Mutations in an antibody Fv against a DNA-binding helix-turn-helix protein

The target was a DNA-binding helix-turn-helix protein: MNRFRVRSGALEKIMQERFLSVLELSKISGLSRPSLYSIINEKVSYVRVANCKKLADALEVSVEDIFFIENDDR

The starting Fv, with its heavy chain (HC) and light chain (LC) each numbered sequentially, was: VH: EVQLVESGGGLVQPGRSLRLSCAASGFTISNYVMHWARQVPGKGLEWVSGINYDSSTKEYADSVKGRFAMSRDNAKNSLYLEMNSLRTEDTALYYCAKFAYSDSDDDEHLVDVWGQGTTVTVSS VL: DIQMTQSPSSLSASVGDRVTITCRASQSVAILLSWYQQKPGKAPKLLINSASTLQSGVPPWFSGSGSGTDFTLTISSLQPEDFATYYCQQRFPPPYTFGQGTKVEIK

All structures and effects on binding described here were computational predictions, not measurements.

Round 1. Together, HC V33L, LC S50A and LC Y96H were predicted to hurt binding severely. In the starting design, HC Val33 and LC Tyr96 lay against target Phe19, Tyr96 also hydrogen-bonded to the backbone of target Arg18, and LC Ser50 grazed target Lys27. The variant could not be placed reliably on the target, and no single mutation could be blamed. The starting sequence remained the working design.

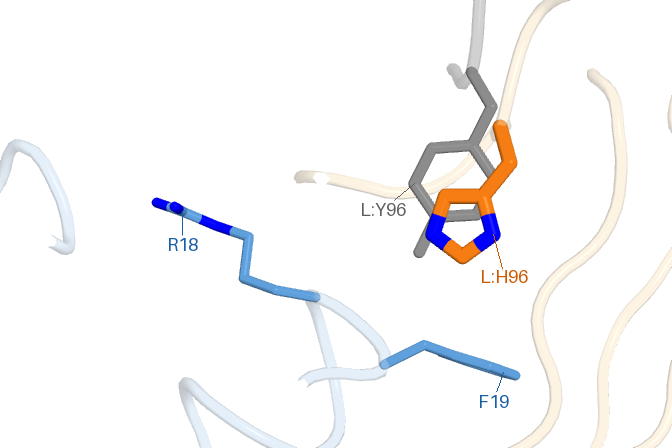
LC Y96H with target Arg18 and Phe19, showing the old side chain in gray, the new one in orange and the target's residues in blue. Only one of the repeated predictions is pictured each time, with dashes for its possible hydrogen bonds; some don't hold up in repeat predictions, and the text doesn't count them.

Round 2. Carrying LC L32I and LC F92W, the modelled complex appeared far less stable than the working design. LC Leu32 had rested on target Glu24 and Ile28, and LC Phe92 on target Ile28, Leu59 and Glu60. Both replacements were hydrophobic, so altered branching or bulk near Ile28 may have been the difficulty, but there was no dependable pose to inspect. Neither was kept.

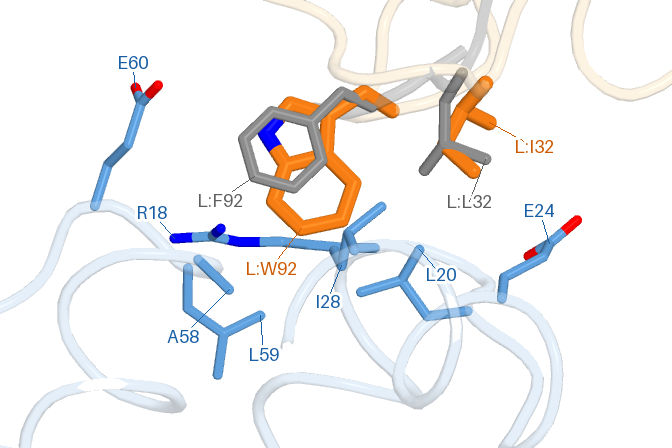
LC F92W and L32I with target Arg18, Leu20, Glu24, Ile28, Ala58, Leu59 and Glu60.

Round 3. For HC T57V, the computed change in binding was an increase. This CDR-H2 position touched target Gln16 and Phe19 both before and after. Valine has nearly the shape of threonine, with a methyl in place of the hydroxyl, so the gain probably came from offering a less polar surface to the Phe19 ring. The mutation entered the working design.

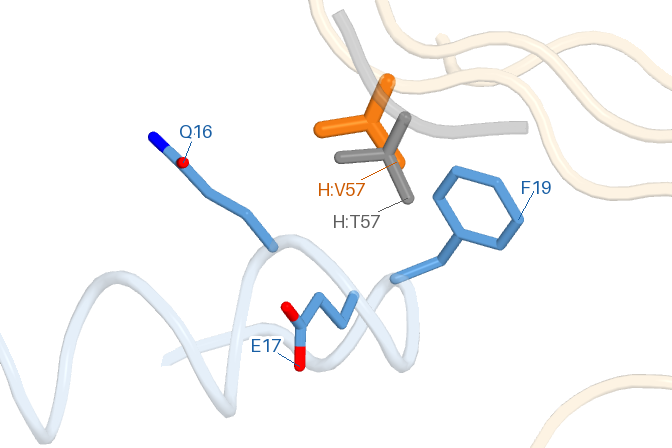
HC T57V with target Gln16, Glu17 and Phe19.

Round 4. With HC Y101D in place, predicted binding was weaker than for the working design. The CDR-H3 tyrosine had leaned on target Ser21, whereas the aspartate brought a negative charge close to target Glu24. Repulsion and the loss of the ring plausibly outweighed a new salt bridge between HC Asp105 and target Arg33. Tyrosine was retained.

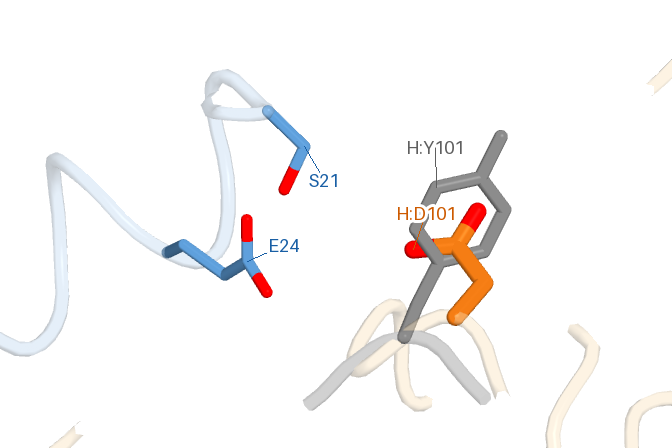
HC Y101D with target Ser21 and Glu24.

Round 5. The combination of HC N52H, HC V57T and LC I31F was predicted to impair binding greatly. HC Asn52 and Val57 had both met target Phe19, while LC Ile31 lay along target Lys27. No trustworthy arrangement of the new complex emerged. Undoing the valine of round 3 probably contributed, but the effects of the two new rings could not be separated, and the set was discarded.

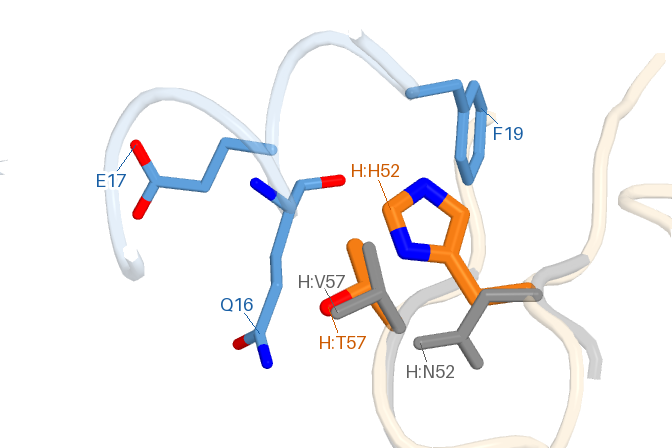
HC V57T and N52H, laid onto the earlier design's pose, with target Gln16, Glu17 and Phe19.

Round 6. With HC V33Y and LC F92Y, the modelled complex looked less stable than the working design. HC Val33 in CDR-H1 had contacted target Phe19; tyrosine also reached target Gln16 and Leu20 and hydrogen-bonded to the Leu20 backbone. LC Tyr92 traded target Leu59 for Ile28, kept Glu60 and bonded to the Ala58 backbone. Nearby, HC Val57 reached target Glu17, and HC Asn52 left Phe19 for a hydrogen bond to Gln16. Disturbed packing around Phe19 may have cost more than the added bonds returned. The pair was not carried forward.

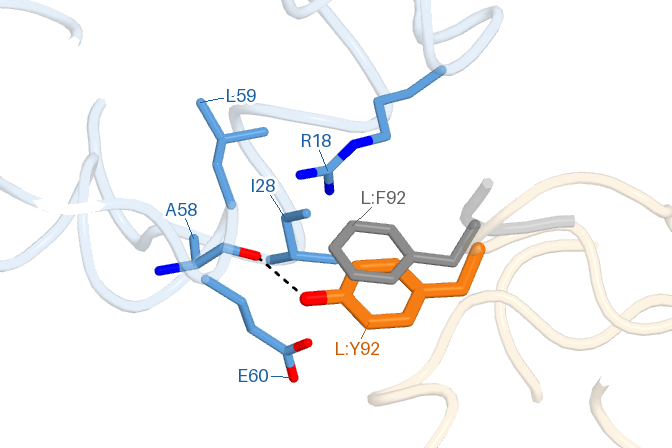
LC F92Y with target Arg18, Ile28, Ala58, Leu59 and Glu60.

Round 7. For HC S104G, LC L32M and LC F92S, the computed effect was a large decrease in binding. HC Ser104 had only brushed target Leu23, but LC Leu32 had covered target Glu24 and Ile28, and LC Phe92 target Leu59 and Glu60. Exchanging an aromatic ring for small, polar serine was a plausible cause, though the variant's position on the target was too uncertain to show it. The working design stood.

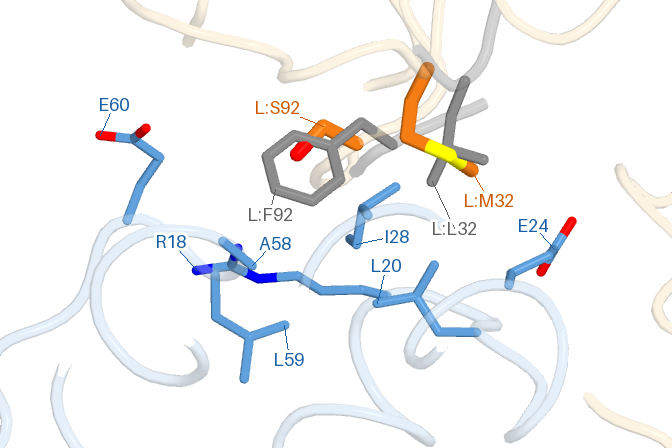
LC L32M and F92S with target Arg18, Leu20, Glu24, Ile28, Ala58, Leu59 and Glu60.

Round 8. Once LC P93Y was in place, binding was predicted to be stronger than for the working design. The CDR-L3 proline had made no consistent contact, whereas the tyrosine settled against target Arg18. Aromatic rings pair well with arginine's long chain and flat guanidinium group, which may explain the gain, although removing proline could also have relaxed the loop. The mutation was adopted.

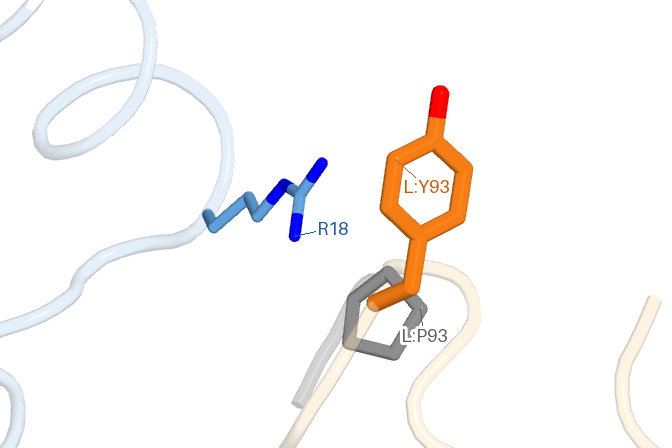
LC P93Y with target Arg18.

Round 9. The HC V111R mutation hurt predicted binding. Neither valine nor arginine at this CDR-H3 position touched the target steadily, but a hydrogen bond between LC Ser28 and target Glu60 disappeared. Local contacts did not explain the result; a long, charged side chain may have shifted the loop or the pairing of the chains. Valine stayed.

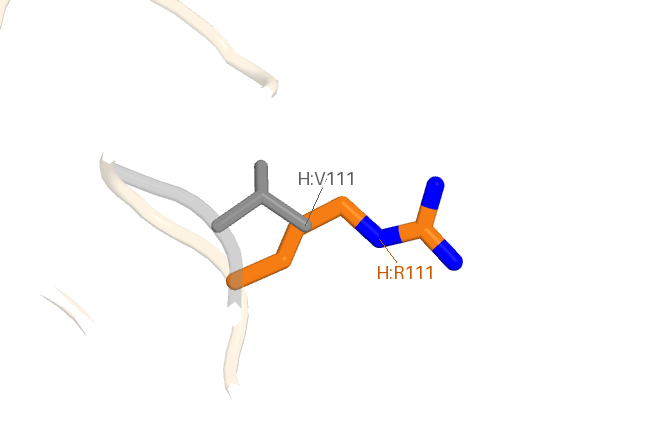
HC V111R, with no target residue close enough to be drawn.

Round 10. Carrying HC H109E, the modelled complex appeared about as stable as the working design. This CDR-H3 position had no persistent contact with the target in either form, so the added negative charge presumably found little to attract or repel. The mutation was not taken up.

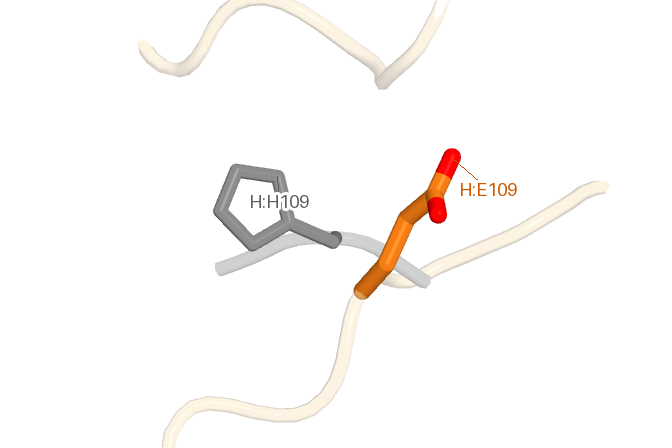
HC H109E, with no target residue near enough to show.

Round 11. For HC Y101D, now tried in the design containing LC Tyr93, the computed change in binding was again a decrease. Here HC Tyr101 had packed against target Glu24, and the aspartate merely skimmed target Ser21. Two losses in different backgrounds suggested that a short acid could not replace the ring's broad surface beside an acidic target residue. The working design was unchanged.

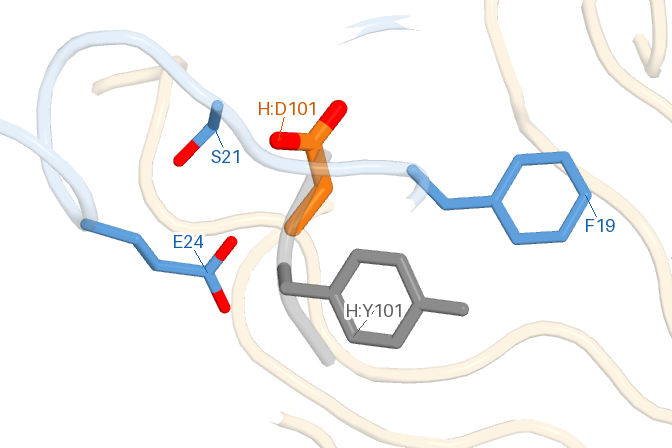
HC Y101D with target Phe19, Ser21 and Glu24.

Round 12. With HC Y53S, LC S50T and LC F92Y in place, predicted binding was stronger than for the working design. HC position 53 gave up a marginal contact with target Gln16. In CDR-L2, LC Thr50 packed against and hydrogen-bonded to target Lys27, which serine had scarcely reached. LC Phe92 had lain on target Leu59 and Glu60; tyrosine stayed on Glu60 and bonded to the backbone of target Ala58 and Leu59, although LC Ser28 lost its bond to Glu60. All three were kept, with the credit unresolved. The result hinted that HC V33Y had been the liability in round 6.

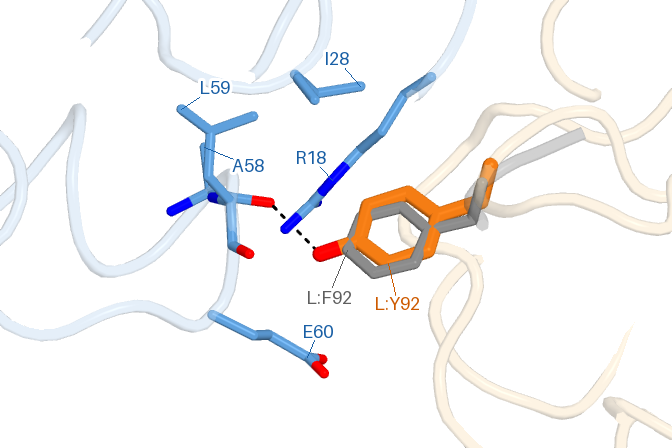
LC F92Y with target Arg18, Ile28, Ala58, Leu59 and Glu60.

Round 13. The LC P94E mutation was predicted to weaken binding sharply. Proline had sat against target Arg18, while glutamate made only glancing contact with target Glu17 and Arg18 and formed no salt bridge. HC Tyr101 also lost target Leu23, and LC Tyr92 its bond to the backbone of target Leu59. The rigid proline probably held CDR-L3 in a shape that supported the wider interface, and it was retained.

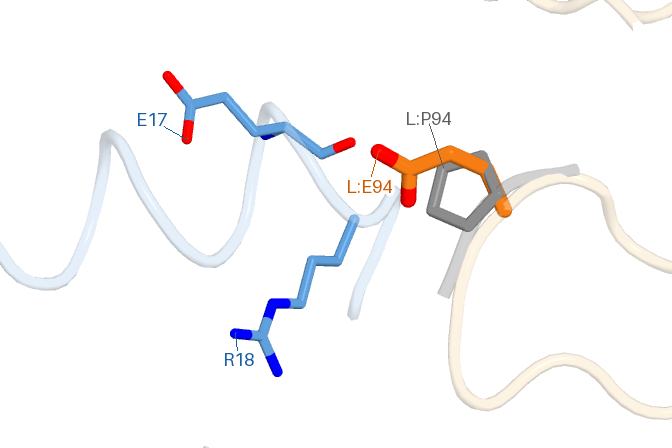
LC P94E with target Glu17 and Arg18.

Round 14. Bearing LC L32F, the modelled complex appeared much less stable than the working design. The CDR-L1 leucine had fitted against target Glu24 and Ile28, and with phenylalanine no convincing binding mode was found. Because this mutation came alone, it showed that hydrophobicity was not sufficient here; the larger, flat ring probably did not fit. Leucine remained.

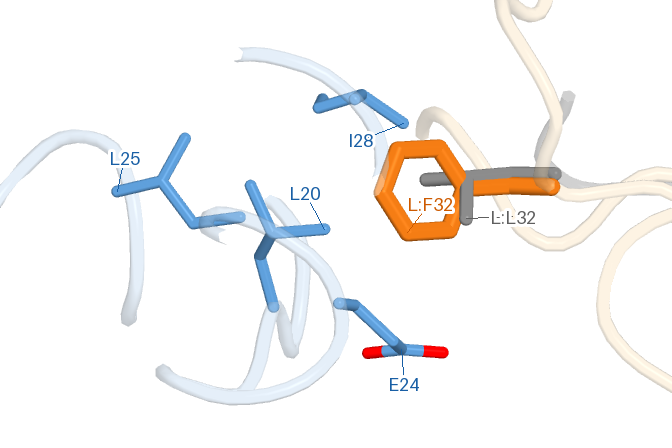
LC L32F, laid onto the earlier design's pose, with target Leu20, Glu24, Leu25 and Ile28.

Round 15. For LC I31L with LC Y96I, the computed result was an increase in binding. LC Ile31 had packed against target Lys27, whereas leucine only grazed Lys27 and Ile28. LC Ile96 gave up the tyrosine's contact with target Phe19 and its bond to the Arg18 backbone. Elsewhere, HC Asp105 gained a hydrogen bond to target Tyr37, and LC Tyr92 lost its bond to target Leu59. These contacts did not readily explain the improvement. Both mutations joined the working design.

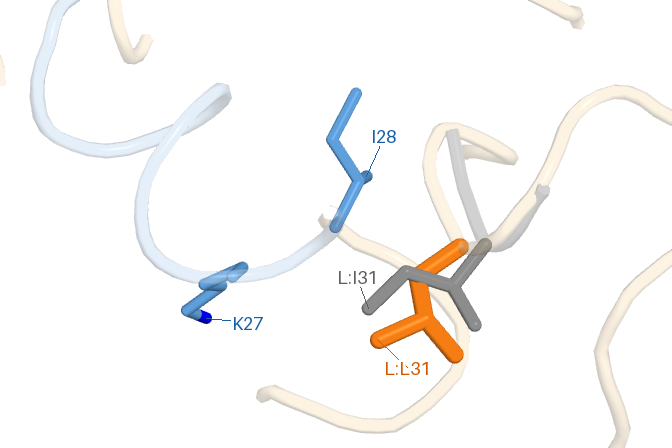
LC I31L with target Lys27 and Ile28.

Round 16. With LC L31F and LC T50S in place, binding was predicted to be far weaker than for the working design. LC Phe31 lay more fully on target Lys27 than leucine had, but LC Ser50 lost threonine's hydrogen bond to that lysine and hardly touched it. HC Tyr101 lost its hold on target Ser21 and Leu23, as did HC Asp105 on target Tyr37, suggesting that changes near Lys27 had shifted the Fv. Both were dropped.

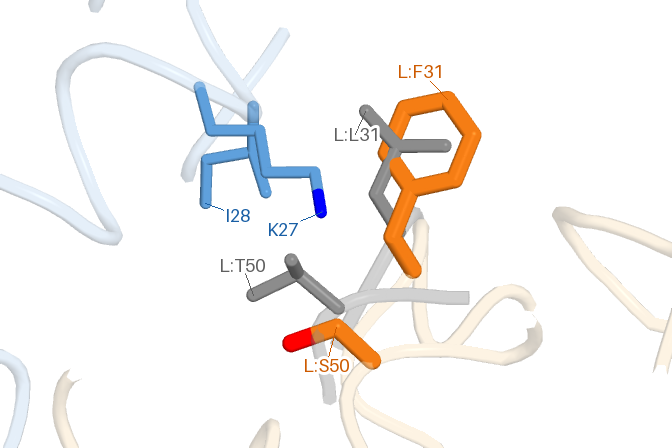
LC L31F and T50S with target Lys27 and Ile28.

The best design overall was that of round 15, which was predicted to bind far better than the start, with a confidently modelled interface. It carried HC Y53S and T57V, together with LC I31L, S50T, F92Y, P93Y and Y96I.

Its sequence was: VH: EVQLVESGGGLVQPGRSLRLSCAASGFTISNYVMHWARQVPGKGLEWVSGINSDSSVKEYADSVKGRFAMSRDNAKNSLYLEMNSLRTEDTALYYCAKFAYSDSDDDEHLVDVWGQGTTVTVSS VL: DIQMTQSPSSLSASVGDRVTITCRASQSVALLLSWYQQKPGKAPKLLINTASTLQSGVPPWFSGSGSGTDFTLTISSLQPEDFATYYCQQRYYPPITFGQGTKVEIK

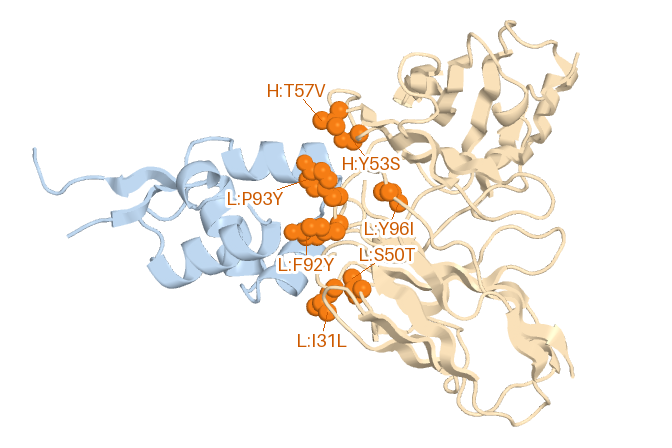
The whole final complex, with the target in pale blue, the binder in pale orange and the side chains that differ from the start as orange spheres.

The predictions favored a binder that surrounded target Phe19 with HC Val33, Asn52, Val57 and Glu59 and LC Pro94, with nonpolar valine preferred to threonine at HC 57. Target Arg18 was best served by an aromatic ring at LC 93 beside the proline at LC 94. Target Leu23 and Glu24 suited tyrosine at HC 101, and Glu24 and Ile28 suited leucine at LC 32. Threonine at LC 50, bonding to target Lys27, and tyrosine at LC 92, bonding to the backbone of target Ala58, were also favored, though only as part of a group.

The predictions disfavored acids at HC 101 and LC 94, phenylalanine at LC 32 and arginine at HC 111. Less certainly, since these came only in combinations, they argued against larger residues at HC 33, phenylalanine at LC 31, and tryptophan or serine at LC 92. Overall, they favored close-fitting nonpolar side chains and well-placed hydroxyls, while additional contacts alone did not ensure stronger predicted binding.